Scientist: The target is a LytTR family DNA-binding domain-containing protein from Bacillota: MSRFYTANKRLYCETTTGTCLVHSHLHTLMDQLPPHQFLRISSSEIVRIACVKNFTLTKWGSFQVNLTTGTTTYASRRYTQQIRKAAQL

The starting nanobody, numbered sequentially along its chain, is: QLQLVESGGGLVQPGGSLRLSCEASGFTFGRAYAGWYRQAPGKQRELVAFIVGDSRIGYADSVKGRFTISRDNAKNTVYLQMNSLRPEDTAIYYCATLGRNPSNPGILQFYWGKGTPVTVSS

Structure prediction before any mutation:
């Protein structure tokens, strides 16, 4: 699986074969997952770091997050500081 | 251009130790993210350990207490000390860092080394 995200007050897991409903909350899931293998990119989304192909800086100062699965998503400004520091920006 | 070269892998018996090295050229690790990953046949690549900033270090649960990541900026090298090795540690180990794409500085991408194989068997 490549990411977890909330939509319509439900938590979903994206996999290579589709999307599954997860009976948990994003906060609870983040506490249970190996925190060093996953990156929270917004209040509503976390991604598996090994599935990140690259980050593209947007004109609004946030990052487009491009996954190896072909999925494109976005980190909010609040969650970009760790990405900037990790790249020595 | 950024290159990462891993070394120190090999064949070792269970309970043994190995020290992996990842030397960077065309890039200075400094405070940047550096991670060790591994991939066993038929499995997804998984994070083993990382170091970023001054002292932010993390480990996969499966290696906590046995593996130690460190960085020597004078040598521009990141290390993984692997102790108490088990057969399930058998994998190709990769070093990775996050850096700017030189042709498009708005892109940050992971750079990977070629890998160094580690085999733990009796």
């Amino acid at each position: 699986m490549s990411r977890f995200y909330t939509a319509n007050k439900r938590l979903y897991c994206e996999t290579t074969t589709g999307t599954c409903l997860v009976h948990s909350h994003l906060h609870t899931l983040m506490d249970q997952l190996p925190p060093h293998q996953f990156l929270r990119i917004s209040s509503s989304e976390i991604v598996r770091i090994a599935c990140v192909k690259n980050f593209t800086l947007t004109k609004w100062g946030s990052f487009q997050v491009n996954l190896t699965t072909g999925t494109t998503t976005y980190a909010s400004r609040r969650y970009t500081q760790q990405i900037r520091k990790a790249a020595q920006l | 251009q950024l290159q990462l070269v891993e070394s120190g892998g090999g064949l070792v018996q269970p309970g043994g130790s190995l020290r992996l090295s990842c030397e960077a050229s065309g890039f200075t690790f400094g405070r940047a993210y550096a991670g060790w990953y591994r991939q066993a046949p038929g499995k997804q690549r998984e994070l083993v350990a990382f170091i970023v900033g001054d002292s932010r270090i993390g480990y996969a649960d499966s290696v906590k207490g046995r593996f130690t990541i460190s960085r020597d900026n004078a040598k521009n090298t990141v290390y993984l000390q692997m102790n108490s090795l088990r057969p399930e540690d058998t994998a190709i180990y990769y070093c990775a860092t996050l850096g700017r794409n030189p042709s498009n500085p708005g892109i940050l991408q992971f750079y990977w080394g070629k890998g160094t194989p580690v085999t733990v068997s009796s």

Colleague: Every structure and binding effect here is a model's prediction, with nothing measured.

Scientist: The first step is L98T/G106F, in CDR3. Binder L98 rests against target F55, A86 and A87, while G106 makes a backbone hydrogen bond with target L57. If this variant were made, would it lose grip?

Colleague: Yes, its predicted grip loosens, so the starting design remains the current lead. No reliable bound arrangement emerges. Small, polar threonine may suit that hydrophobic patch poorly, but either mutation could be responsible.

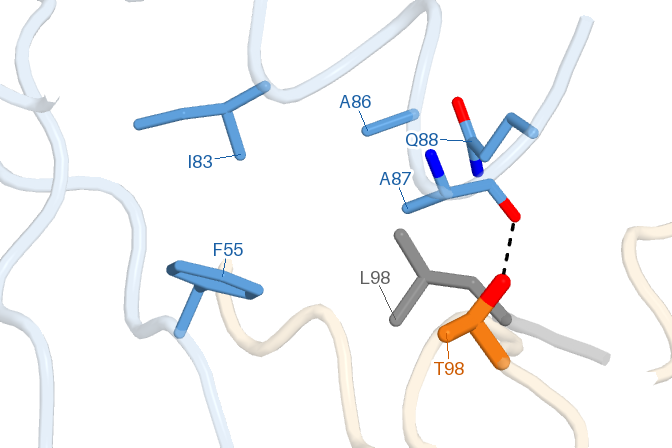
L98T is shown with the old side chain in gray, the new in orange, and target F55, I83, A86, A87 and Q88 in blue. These views use one predicted model apiece and draw its polar contacts as dashes; the text follows the consensus of the predictions, so the two can differ.

Scientist: Binder V52, in CDR2, touches target A86. Would one anticipate V52Q binding less well than the current lead?

Colleague: No, better binding is predicted, and V52Q is carried forward. Glutamine still lies against target A86, so the contacts don't explain the gain.

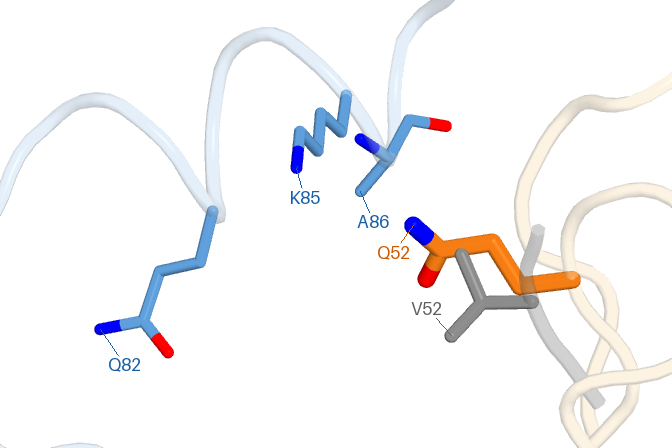
V52Q is shown with target Q82, K85 and A86.

Scientist: Binder F50, also in CDR2, leans on target H36. How would you describe the impact of F50S on binding?

Colleague: Negligible, the prediction suggests, and it isn't kept. Serine only grazes H36, and contacts shift elsewhere: binder F110 gains target I49, while binder D61 loses target P35. Gains and losses may cancel.

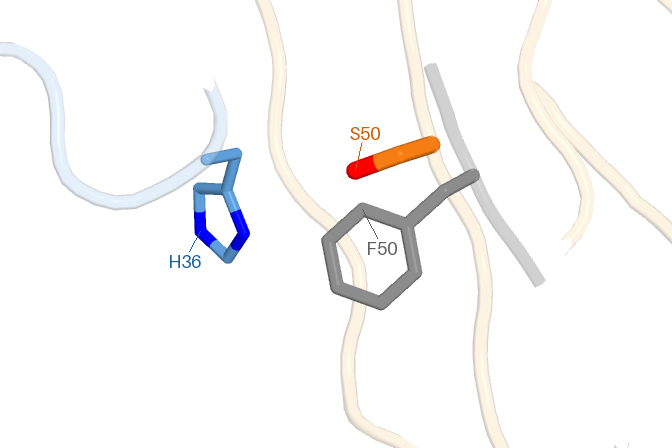
F50S is shown beside target H36.

Scientist: Binder G30, in CDR1, brushes target Q88, and L98 sits on target F55, A86 and A87. Characterise the binding outcome of G30Y/L98K.

Colleague: Predicted binding is severely impaired, and the nanobody can't be placed with confidence. Burying lysine's charge among hydrophobic residues is a likely cause, though the tyrosine may contribute.

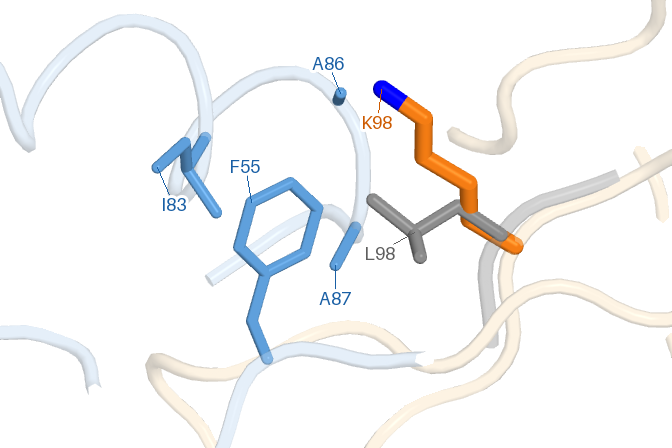
L98K is laid onto the earlier design's pose, with target F55, I83, A86 and A87.

Scientist: Binder G58 in CDR2 scarcely reaches target H36, and Q109 in CDR3 skims target K53 and N54. Would you expect G58H/Q109Y to loosen the hold?

Colleague: Yes, the modelled hold loosens greatly, leaving no trustworthy complex. Both mutations add rings, perhaps where there is little room, but such faint original contacts don't settle the cause.

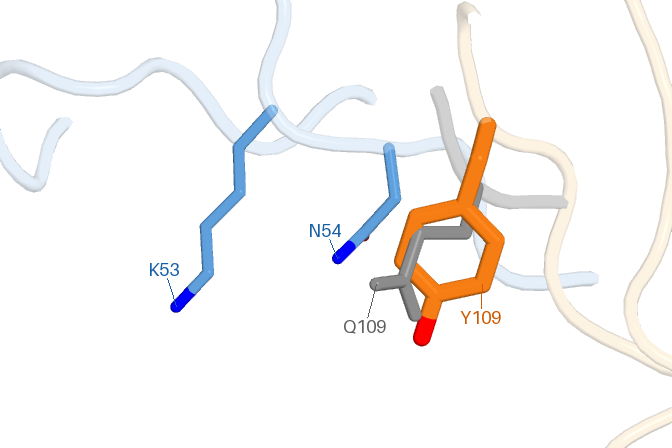
Q109Y is shown with target K53 and N54.

Scientist: Binder F110, in CDR3, nestles against target V52 and F55 and pairs its backbone with target K53. How would you characterise the impact of F110P on the bound state?

Colleague: It is predicted to be strongly destabilised, with no dependable pose. Proline lacks both the aromatic ring and a backbone NH, so it probably disrupts packing and strand pairing together.

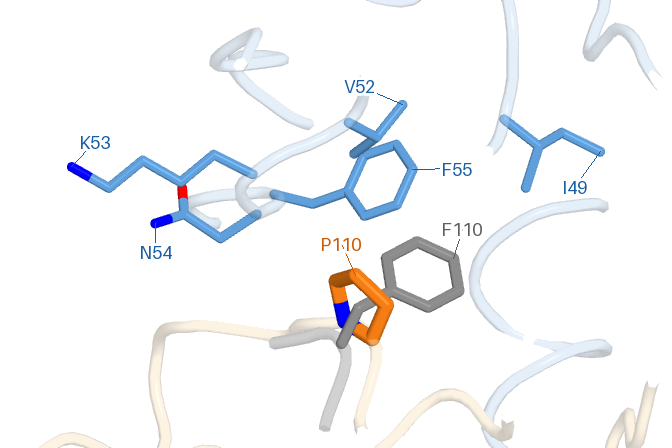
F110P is shown with target I49, V52, K53, N54 and F55.

Scientist: The next step is L98I/L108F. Binder L98 covers target F55, A86 and A87. L108, also in CDR3, bonds to target F55's backbone and contacts F55, F63, A87 and L89. Would this variant lose grip?

Colleague: Yes, its computed grip loosens sharply, and its placement becomes uncertain. Both replacements are hydrophobic, which suggests that shape matters in this patch, though their effects can't be separated.

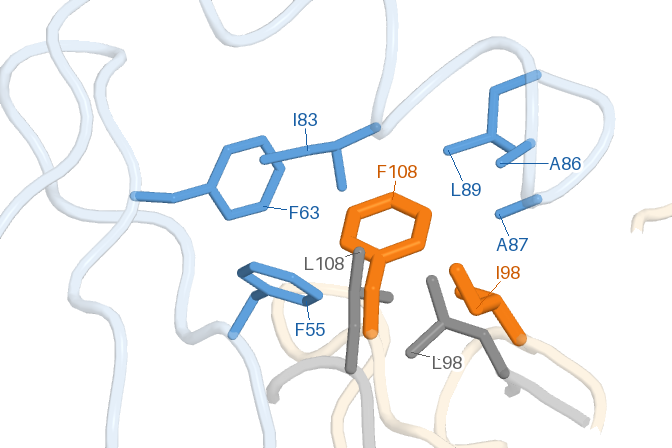
L98I/L108F is shown with target F55, F63, I83, A86, A87 and L89.

Scientist: In CDR3, binder I107 touches target N54, while F110 meets target V52, F55 and the K53 backbone. Would one anticipate weaker binding from I107H/F110D?

Colleague: Yes, far weaker binding is predicted, without a credible bound structure. Aspartate probably fares badly on the nonpolar surface that phenylalanine covers, and histidine's share is unknown.

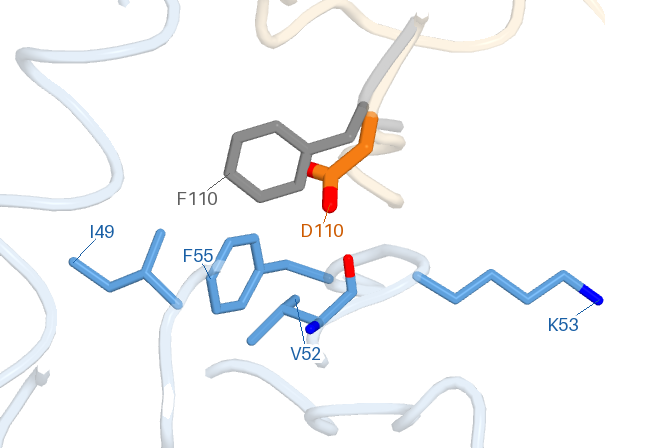
F110D is laid onto the earlier design's pose, with target I49, V52, K53 and F55.

Scientist: Binder Q52 rests on target A86, and Q109 lightly touches target K53 and N54. How would you describe the impact of Q52M/Q109D?

Colleague: Most likely negligible, by the prediction, so the current lead stays. Methionine keeps the A86 contact, and aspartate hydrogen-bonds to target N54. That gain may be offset as binder R31 stops packing against target Q88 and binder Q44 loses its hydrogen bond to target R48.

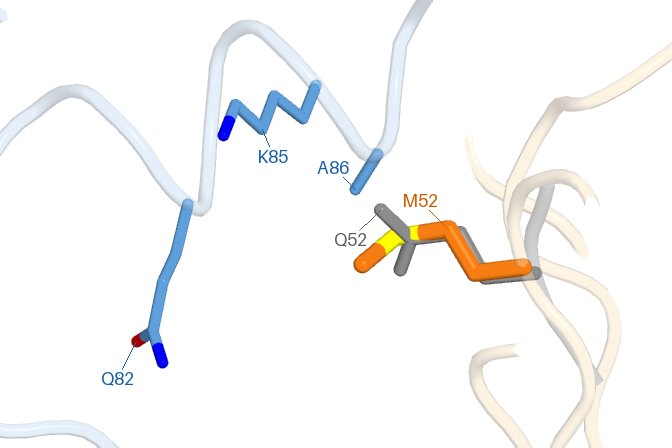
Q52M is shown with target Q82, K85 and A86.

Scientist: Binder R31, in CDR1, meets target Q88 through packing and a backbone hydrogen bond, and G106 pairs with target L57's backbone. Characterise the outcome of R31N/G106L.

Colleague: Predicted binding improves, and both mutations join the current lead. Both positions keep their hydrogen bonds. N31 gives up the packing on Q88, while L106 adds a side chain against L57. Binder I107 also gains target T56, though binder L108 loses its packing on target F55. The contact between leucines plausibly helps by burying nonpolar surface, but neither mutation is tested alone.

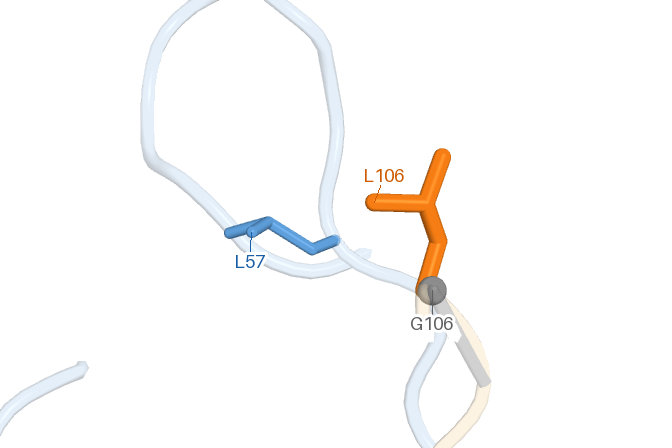
G106L is shown beside target L57.

Scientist: Binder Q109 now hydrogen-bonds to target K53's backbone, and L98 still lies on target F55, A86 and A87. Would you expect L98Y/Q109L to loosen the hold?

Colleague: Yes, a much looser hold is expected, and no clear pose emerges. Tyrosine may crowd the patch, and leucine's side chain cannot hydrogen-bond as glutamine's does. Either could matter.

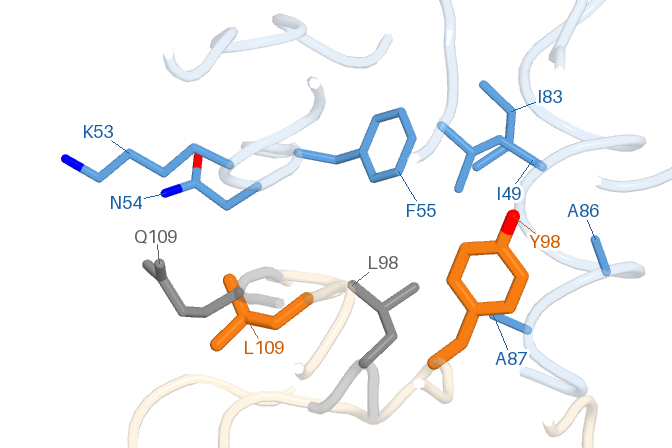
L98Y/Q109L is shown with target I49, K53, N54, F55, I83, A86 and A87.

Scientist: Binder F50 contacts target H36, while L108 touches target F63, A87 and L89 and pairs with the F55 backbone. What does F50L/L108E do to the bound state?

Colleague: The modelled bound state is heavily destabilised, too uncertain to read contacts from. I suspect the cost of putting glutamate's charge in a hydrophobic pocket, although F50L may add to it.

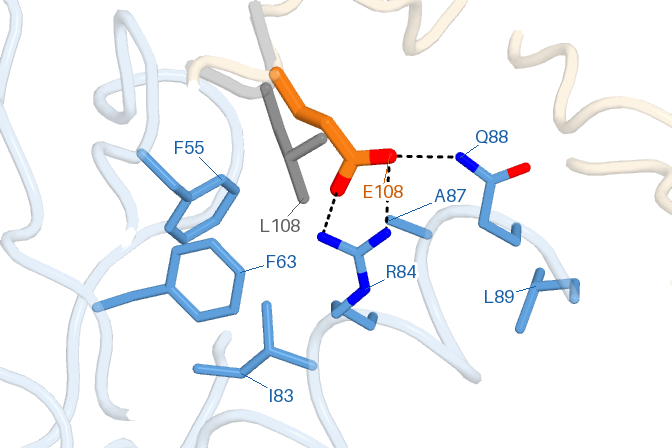
L108E is shown with target F55, F63, I83, R84, A87, Q88 and L89.

Scientist: Binder G99, in CDR3, has no consistent target contact, and I107 lies across target N54 and T56. If G99R/I107T were made, would it lose grip?

Colleague: No, its predicted grip tightens, making this the current lead. T107 stays against N54 and hydrogen-bonds to T56, while R99 finds no steady partner. Binder Q109 gains a hydrogen bond to target N54 and L108 regains its packing on target F55, though binder F29 loses its bond to target Q88. Threonine may better suit this polar face of the strand, but arginine could help indirectly.

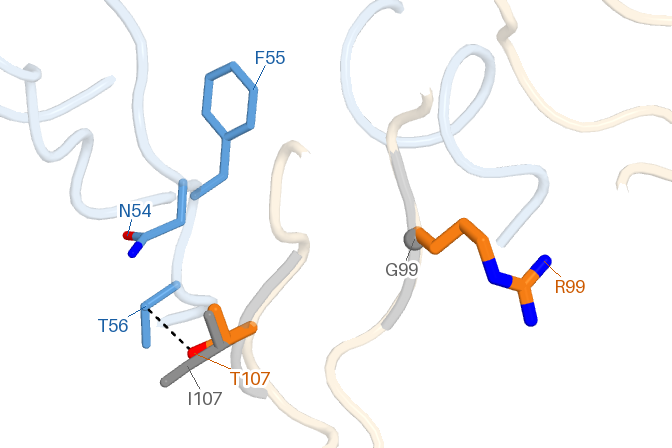
G99R/I107T is shown with target N54, F55 and T56.

Scientist: The next step is F50L alone, replacing the binder's ring against target H36. Would one anticipate it binding less well than the current lead?

Colleague: Yes, weaker binding is predicted. Leucine still touches H36, and serine is tolerated here in an earlier design, so neither the contacts nor simple loss of the ring explains this.

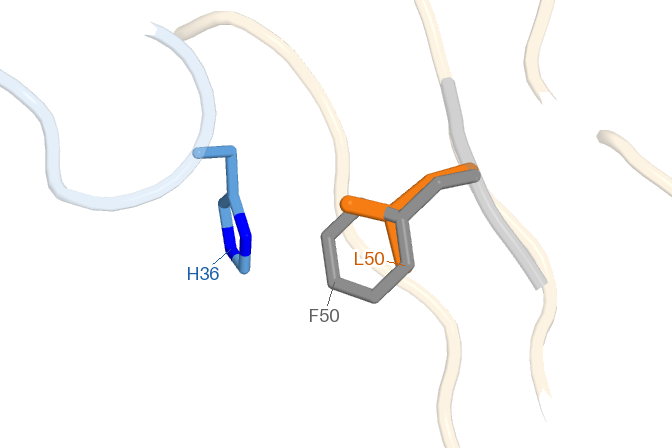
F50L is shown beside target H36.

Scientist: Binder F50 sits against target H36, and L106 meets target L57 through both backbone and side chain. How would you describe the impact of F50I/L106H?

Colleague: Negative, most likely, going by the prediction. I50 retains H36, and H106 keeps the backbone bond but loses the packing on L57. Binder Q44 also loses its packing on target M1 and its hydrogen bond to target R48. Uncovering L57 may hurt, but so may the mutation at binder position 50.

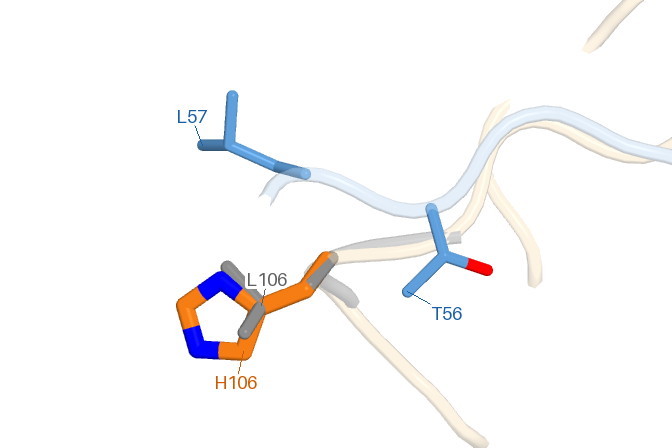
L106H is shown with target T56 and L57.

Scientist: Binder L98 contacts target F55, A86 and A87, and L106 lies along target L57. Characterise the binding outcome of L98F/L106F.

Colleague: Computed binding is greatly impaired. F98 keeps those partners and adds target I83, while F106 retains only the backbone bond, and binder L108 stops packing against target F55. The larger rings may disturb their neighbours' fit, so an added contact need not mean an improvement.

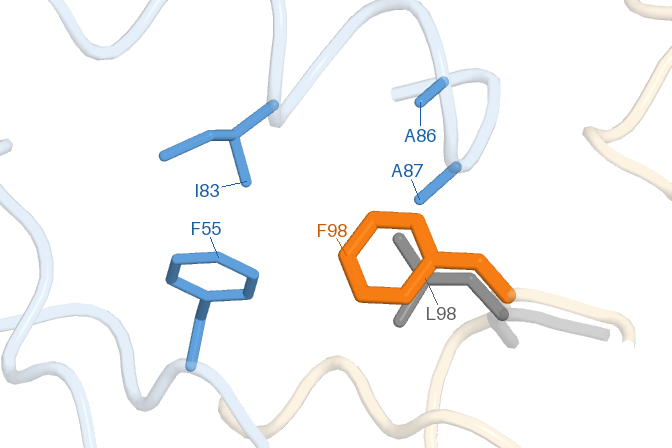
L98F is shown with target F55, I83, A86 and A87.

Scientist: Binder A32, in CDR1, only grazes target A86 and Q88. Would you expect A32S to loosen the hold?

Colleague: No, the predicted hold is essentially unchanged, and alanine stays. Serine touches the same residues just as lightly, so its hydroxyl probably adds little.

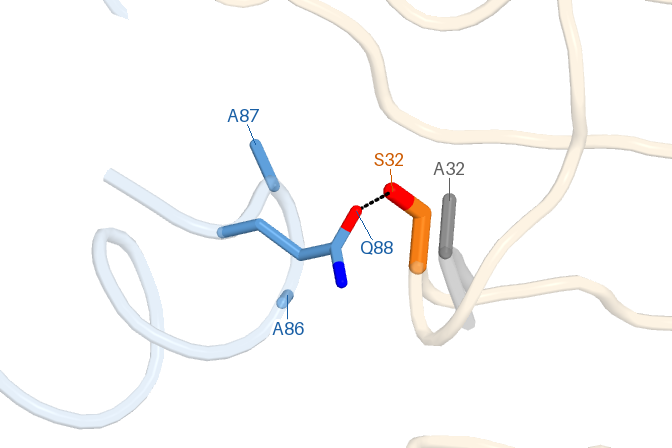
A32S is shown with target A86, A87 and Q88.

Scientist: Binder T107 touches target N54 and hydrogen-bonds to target T56, while F110 rests on target V52 and pairs with the K53 backbone. How would you characterise the impact of T107F/F110E on the bound state?

Colleague: It is predicted to be severely destabilised, with no convincing pose. One mutation removes a hydrogen-bonding hydroxyl and the other puts charge on a hydrophobic surface, so both are plausible causes.

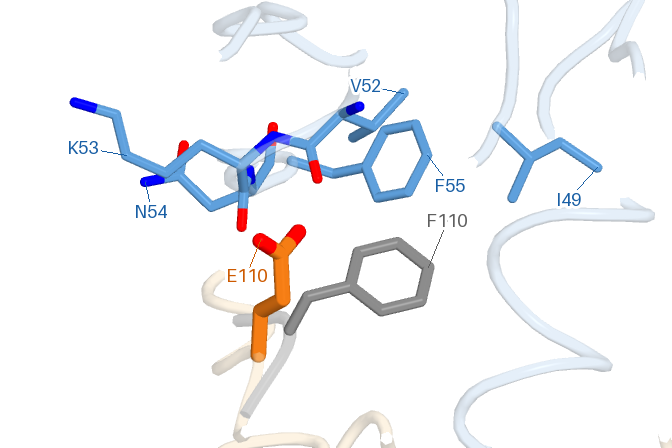
F110E is laid onto the earlier design's pose, with target I49, V52, K53, N54 and F55.

Scientist: Binder L108 fits among target F55, F63, A87 and L89, F110 covers target V52, and both pair with the target's backbone. Would an L108I/F110E variant lose grip?

Colleague: Yes, its expected grip loosens drastically, and its position is unresolved. Glutamate at 110 is shared with the previous step, which makes it a suspect, though isoleucine's different branching may also fit poorly.

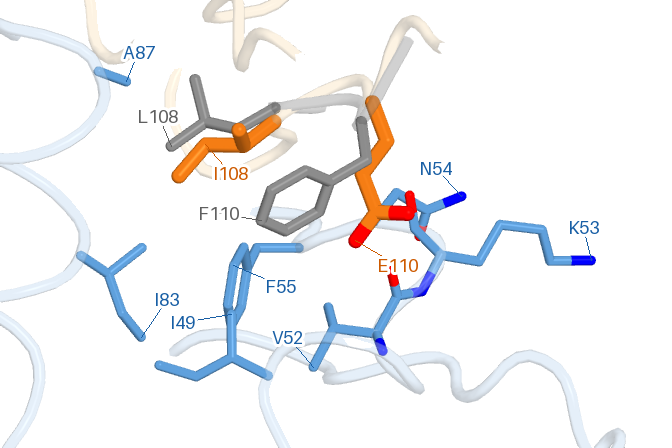
L108I/F110E is laid onto the earlier design's pose, with target I49, V52, K53, N54, F55, I83 and A87.

Scientist: Which design comes out best overall?

Colleague: The one carrying R31N/V52Q/G99R/G106L/I107T, which has a confidently modelled interface and is predicted to bind far better than the start: QLQLVESGGGLVQPGGSLRLSCEASGFTFGNAYAGWYRQAPGKQRELVAFIQGDSRIGYADSVKGRFTISRDNAKNTVYLQMNSLRPEDTAIYYCATLRRNPSNPLTLQFYWGKGTPVTVSS

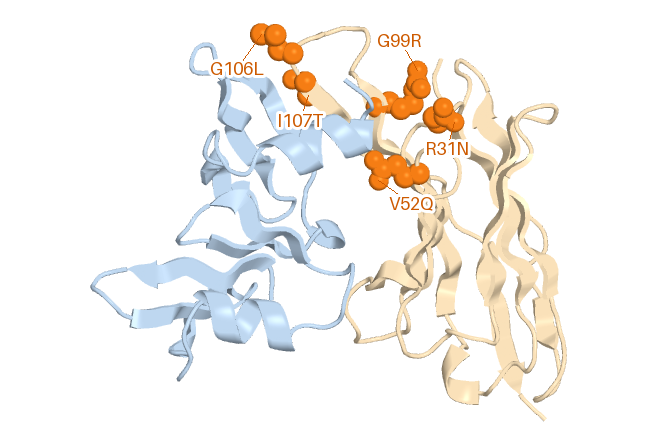
The final complex is shown with the target in pale blue, the binder in pale orange and the side chains that differ from the start as orange spheres.

Scientist: So what does this target want from a binder?

Colleague: The predictions favor a CDR3 that runs alongside the target's strand, with binder positions 106, 108 and 110 bonding to the backbones of target L57, F55 and K53. The favored side chains alternate. Binder L106, L108 and F110, joined by L98, cover hydrophobic surface, while polar T107 and Q109 hydrogen-bond to target T56 and N54.

Around that core, binder N31, Y33 and Q52 engage target K85, A86 and Q88, and glutamine at 52 is the only improvement isolated to a single mutation. Binder F50 meets target H36, where leucine fares worse although serine is tolerated. Framework residues Y37, Q44, L47 and D61 extend the interface.

The predictions argue against proline at binder position 110, and against charge or altered shape at 98, 108 and 110. Every variant that changes one of those residues fares worse, even with a hydrophobic replacement, although most carry a second mutation that may share the blame.